The target was a carrier domain-containing protein from Nocardia terpenica, possibly represented here by a single domain. Its binding site comprised a stretch of helix and loop together with a nearby loop, mixing charged and hydrophobic side chains. The binder was a nanobody (VHH), numbered sequentially along its chain rather than by an antibody scheme. All structures and effects on binding were computed, and none was tested experimentally.

Target sequence: MLSRIQLRDIFKVAIRYGVDDSEIGKPLTDDMDLSELGISSLELAEFTVRCEQEAGRELSLDIVMVRRVITVGDLLDLVEEMLVAR

Starting nanobody: QVQLVESGGGLVQSGDSLRLSCTASGRTSILNSVGWYRQAPGKRRELVADIFKNGRINYADSVKGRFTISRDNTKDTVYLQMNSLKPEDTAVYYCNAFSIRGLREYWGKGTQVTVSS

In the starting model, CDR2 lay against target D33, R67, R68, I70 and T71, while CDR3 reached from target M65 and R68 to D74, D77, L78 and E81. This design was the first baseline, and each variant was built from and compared with the baseline of the time. All changes refer to the nanobody.

R101K+G102E left predicted binding essentially unchanged, and the baseline was kept. In CDR3, R101 had formed salt bridges with target D77, E80 and E81 while lying near the like-charged target R4. Lysine retained only the D77 interaction but avoided R4, and E102 lost the backbone hydrogen bond that glycine had made to target E81. Relief of repulsion may have offset these losses.

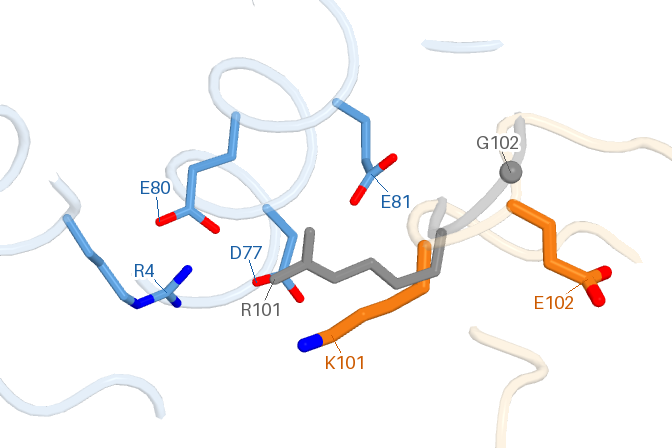
R101K+G102E near target R4, D77, E80 and E81, with old side chains in gray, new ones in orange and target residues in blue. Only one of the repeated predictions is pictured each time, with dashes for its possible hydrogen bonds; the discussion ignores those that don't recur across predictions.

F52L+I100F was predicted to destabilize the complex severely. F52 in CDR2 had packed against target R68 and I70, and I100 in CDR3 against target D74, D77 and L78. The variant could not be placed reliably on the target. A rigid ring may have fitted poorly where the branched isoleucine sat, although this pair did not separate the changes.

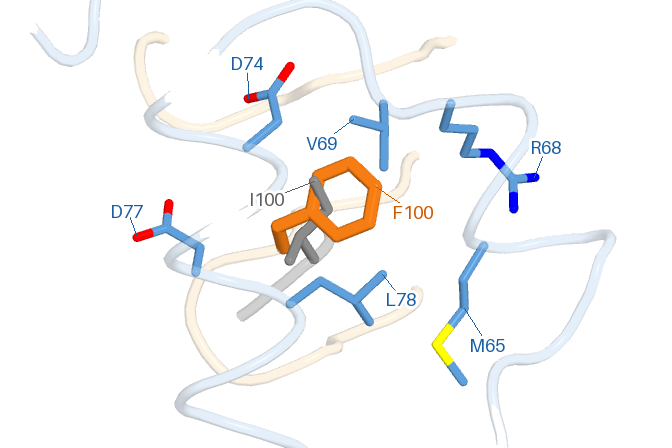
I100F with target M65, R68, V69, D74, D77 and L78.

F52Y+I100W also ranked far worse, with no dependable binding geometry. Tyrosine added a hydroxyl to the ring beside target I70, and tryptophan put still more bulk against target L78. Crowding at either position was plausible.

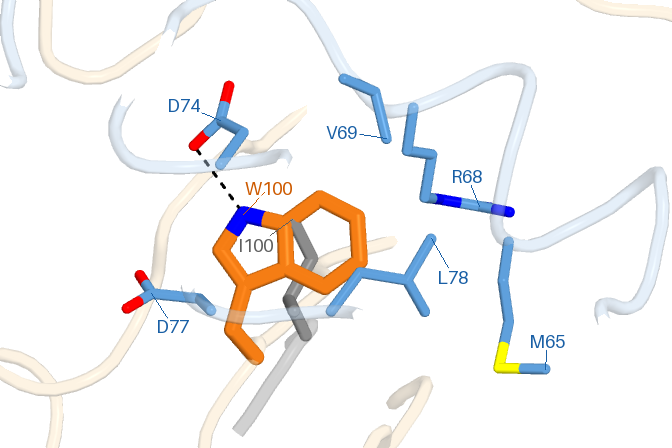
I100W beside target M65, R68, V69, D74, D77 and L78.

With N96R+I100N, the modelled interface deteriorated sharply, and the nanobody's position became uncertain. N96 in CDR3 had hydrogen-bonded to target R68, which an arginine would tend to repel. Asparagine at position 100 also replaced a hydrophobic contact with a polar group that is costly to bury.

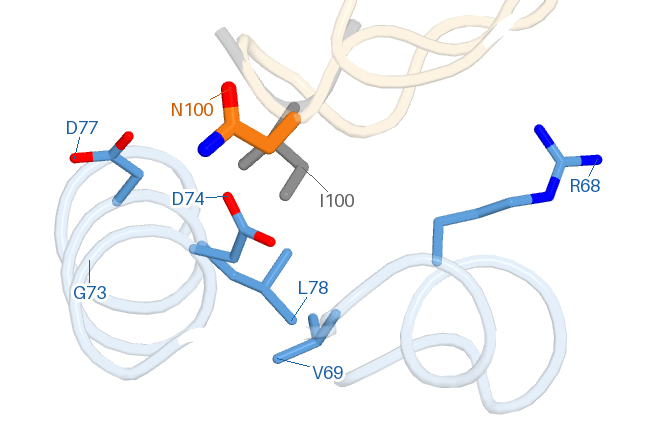
I100N laid onto the baseline pose, with target R68, V69, G73, D74, D77 and L78.

F52W+E105W was predicted to diminish binding greatly. It enlarged the CDR2 ring that packed on target R68 and I70 and removed the salt bridge from CDR3 residue E105 to target R68. No convincing complex emerged, so the effects of added bulk and lost charge could not be distinguished.

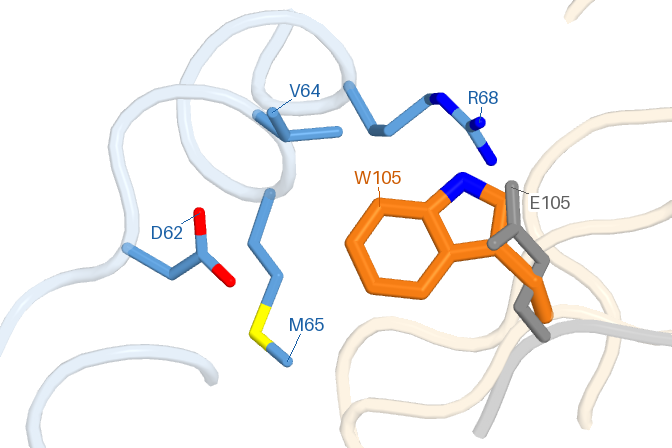
E105W laid onto the baseline pose, with target D62, V64, M65 and R68.

N54L+F98Y was predicted to boost binding and became the new baseline. In CDR2, N54 had packed only against target T71, whereas leucine also reached target D33 and I70. In CDR3, Y98 kept the phenylalanine's contacts with target M65 and R68 and added V64. Broader packing probably helped, but neither change could be credited alone. Nearby, nanobody N32 and S33 engaged target R68, and F52 shifted from R68 to R67, while the hydrogen bonds from nanobody Y37 to target R67 and from N96 to target R68 disappeared.

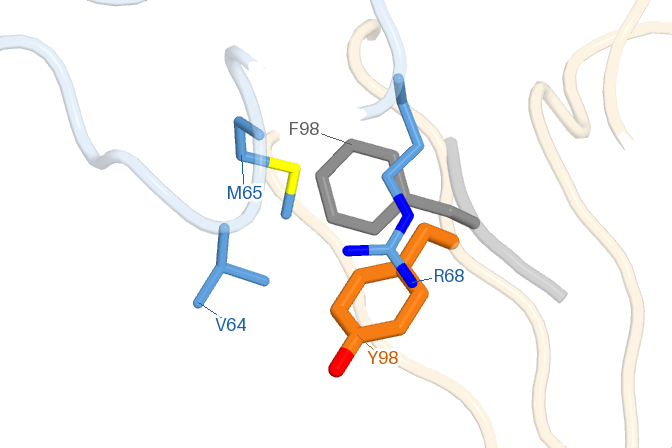
F98Y with target V64, M65 and R68.

D50E+I100V ranked worse than this baseline. The longer glutamate preserved the salt bridge from CDR2 position 50 to target R67. I100 had been packing against target R68, V69, D74, D77 and L78, and the shorter valine no longer reached V69 or D74. Nanobody S33 also lost its hydrogen bond to target R68. An underfilled site was a reasonable explanation, though D50E may have contributed.

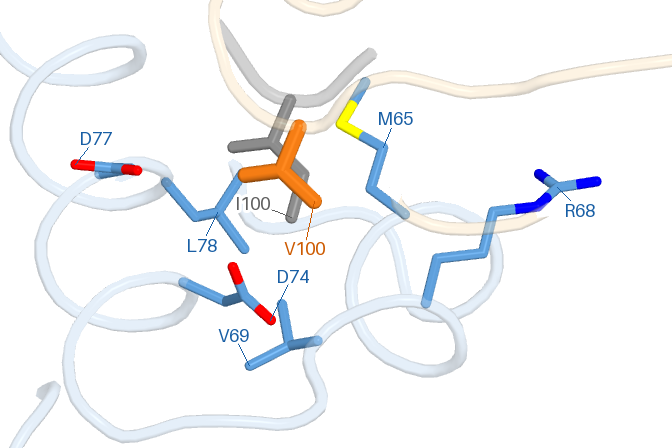
I100V among target M65, R68, V69, D74, D77 and L78.

For D50S+K53D, the prediction was a much less stable complex, and the modelled placement was unreliable. Both CDR2 residues had formed salt bridges, D50 with target R67 and K53 with target D74, and K53 had also packed on target I70. Serine removed one charge, and aspartate put a negative charge near D74, probably spoiling the electrostatic match.

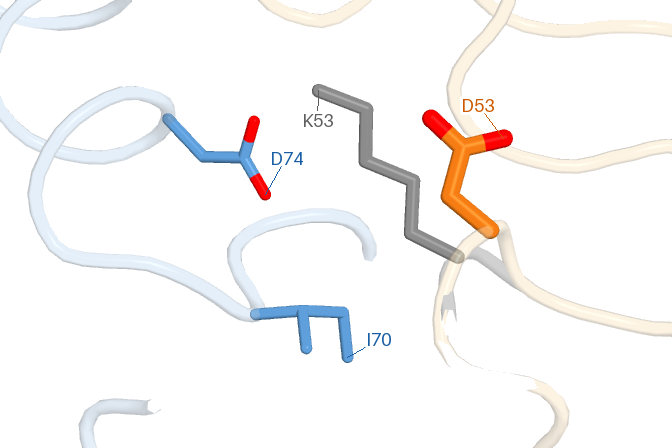
K53D laid onto the baseline pose, with target I70 and D74.

N58W+G102L was predicted to diminish binding. N58 in CDR2 had only grazed target R67, and tryptophan found no lasting contact. L102 likewise made none and gave up the backbone hydrogen bond to target E81. That bond had been lost without net cost in R101K+G102E, so it was at best a partial explanation. Nanobody K53 also left target I70, and contacts around target R68 were redistributed.

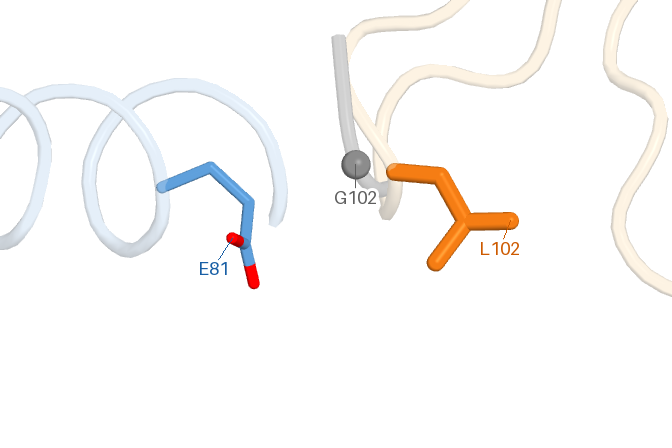
G102L beside target E81.

The modelled interface deteriorated markedly with D50E+L103V. Glutamate again kept the salt bridge to target R67. In CDR3, L103 had packed against target E81 and M82, but valine reached only E81, and nanobody N32 and I100 both lost packing on target R68. The loss of hydrophobic contact with methionine may have mattered, although both variants carrying D50E had ranked below the baseline.

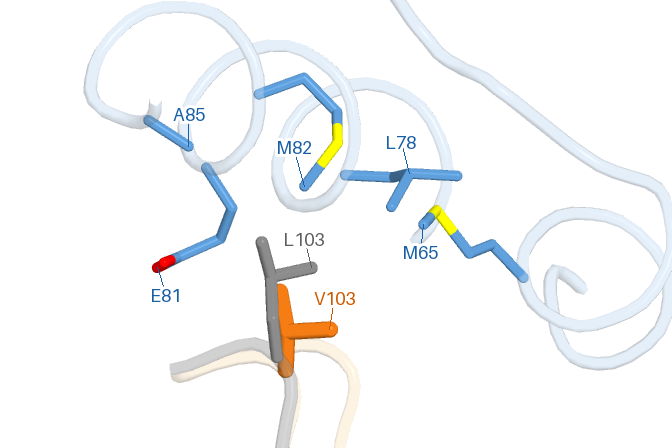
L103V with target M65, L78, E81, M82 and A85.

F52Y+Y98W ranked far below the baseline and yielded no trustworthy arrangement of the two proteins. F52 had rested on target R67 and I70, and Y98 on target V64, M65 and R68. Both changes enlarged rings already in contact with the target, suggesting limited room at one or both positions.

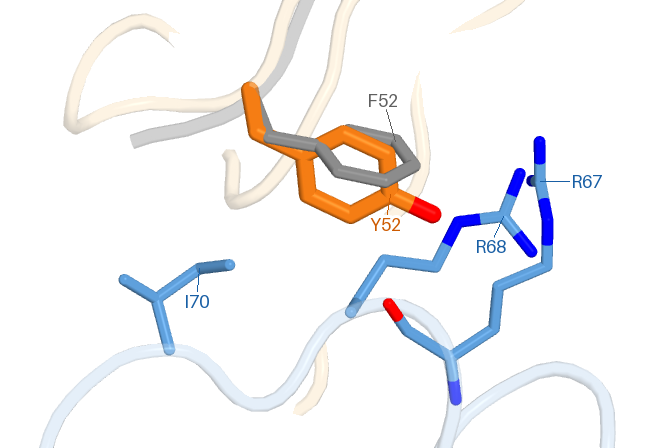
F52Y laid onto the baseline pose, with target R67, R68 and I70.

F52L+S99A was predicted to stabilize the complex and was carried forward as the baseline. Leucine kept the contact with target I70 but gave up R67, and framework residue Y37 gained a hydrogen bond to target R68. In CDR3, A99 only brushed target M65, as serine had. These contacts did not clearly account for the gain. The result did show that L52 could be accommodated, which pointed to I100F as the likelier problem in F52L+I100F.

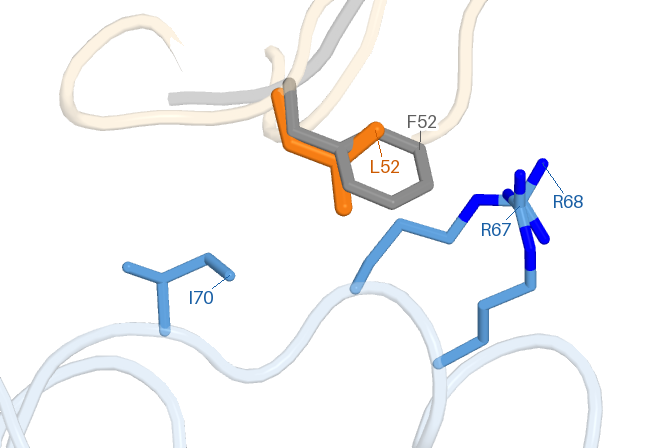
F52L with target R67, R68 and I70.

N58L+R101G was predicted to diminish binding substantially, and the nanobody had no well-defined position. N58 had been marginal to target R67, while R101 in this baseline packed against target D77. Unlike the lysine tried earlier, glycine removed both the packing and the positive charge near this acidic surface. It may also have loosened CDR3, though an effect of N58L was not excluded.

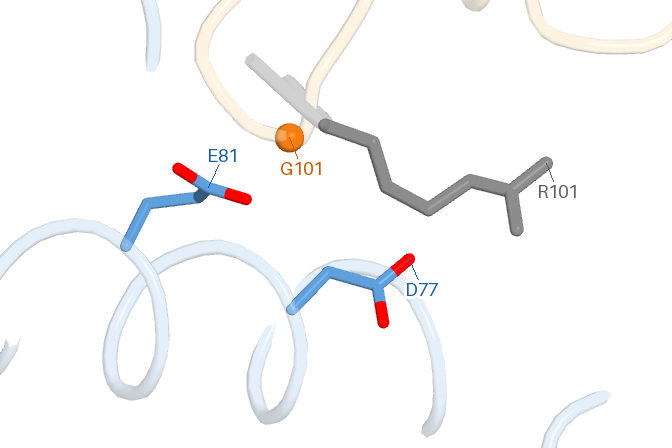
R101G laid onto the baseline pose, with target D77 and E81.

G102L+L103Y ranked worse. Tyrosine kept the leucine's contacts with target M65, E81 and M82, added packing on L78 and D62, and hydrogen-bonded to D62. However, the backbone bond from position 102 to target E81 vanished, nanobody I100 left target D74, and R101 left target D77. The new contacts may have come at the expense of how the rest of CDR3 was seated.

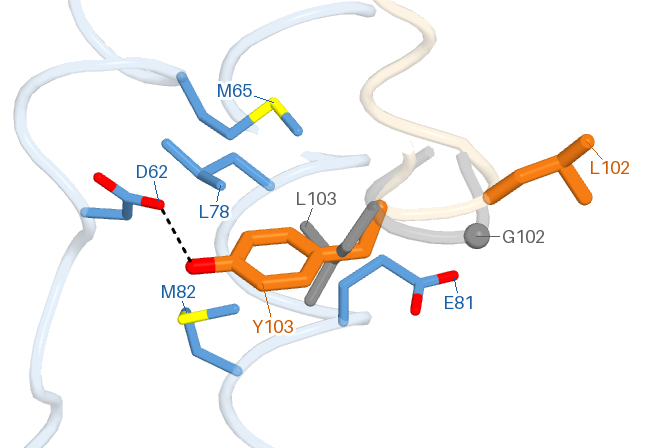
G102L+L103Y with target D62, M65, L78, E81 and M82.

L52F+L103D was predicted to destabilize the complex strongly, leaving no credible docked model. L52 had packed on target I70, and the change restored a phenylalanine that earlier baselines had accommodated. Suspicion therefore fell mainly on D103, which put a carboxylate where leucine had touched target M65, M82 and the negatively charged E81.

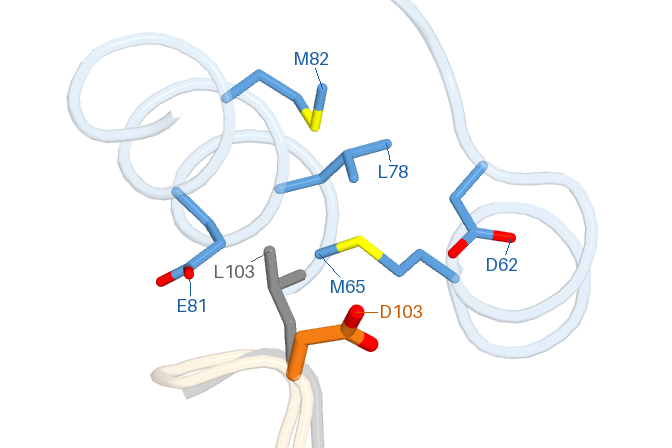
L103D with target D62, M65, L78, E81 and M82.

With Y98E+G102R, the modelled interface deteriorated greatly, and the binding mode was unresolved. Glutamate removed the ring that had covered target V64, M65 and R68, and arginine replaced the glycine whose backbone bonded to target E81. Both new charges were nominally complementary to nearby target residues, but apparently could not make up for lost packing or an altered loop.

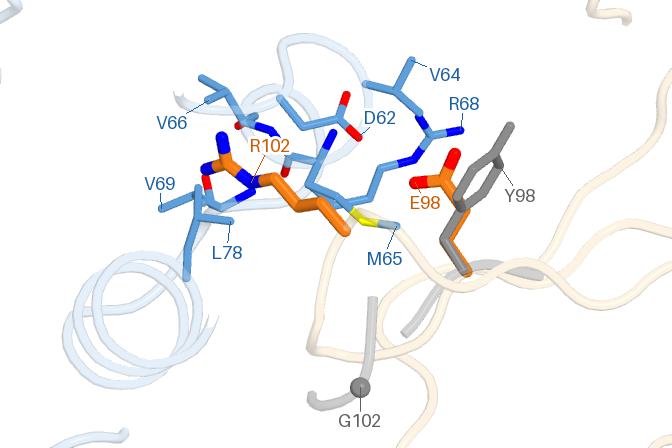
Y98E+G102R laid onto the baseline pose, with target D62, V64, M65, V66, R68, V69 and L78.

The best design overall carried F52L+N54L+F98Y+S99A. It ranked far better than the starting nanobody, and its interface was predicted with moderate confidence.

Final nanobody: QVQLVESGGGLVQSGDSLRLSCTASGRTSILNSVGWYRQAPGKRRELVADILKLGRINYADSVKGRFTISRDNTKDTVYLQMNSLKPEDTAVYYCNAYAIRGLREYWGKGTQVTVSS

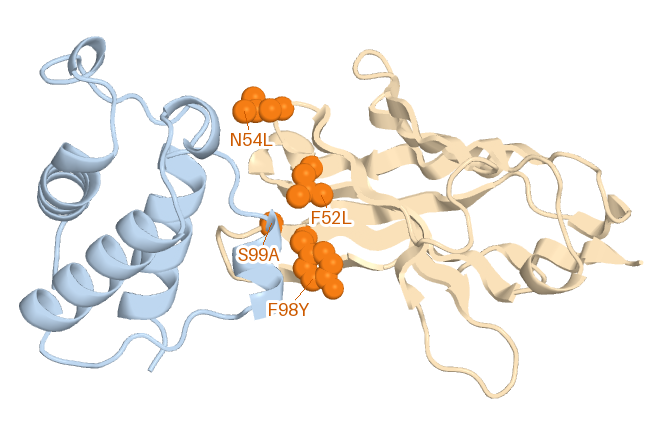
The final complex, with the target in pale blue, the nanobody in pale orange and side chains that differ from the start as orange spheres.

Overall, the predictions favored closely fitted hydrophobic side chains bordered by complementary charges, although the paired changes left individual preferences as inferences. In CDR3, they favored tyrosine at position 98 over target V64, M65 and R68, isoleucine at 100 against V69, L78 and their neighbors, and leucine at 103 against M65, E81 and M82. A long basic side chain at 101 suited target D77, and only glycine at 102 kept the backbone bond to target E81. In CDR2, leucines at 52 and 54 covered target I70. The accompanying polar contacts joined nanobody D50 to target R67 and R68, K53 and N32 to target D74, R56 to target D33 and S35, and S33 and Y37 to target R68.

The predictions argued against rings larger than phenylalanine at 52, tryptophan at 98, aromatic, polar or shorter residues at 100, and acidic residues at 53, 98 or 103. Variants that replaced D50, shortened position 103 or removed the side chain at 101 also fared poorly in the models. Added contacts were favored when the existing CDR3 packing stayed in place.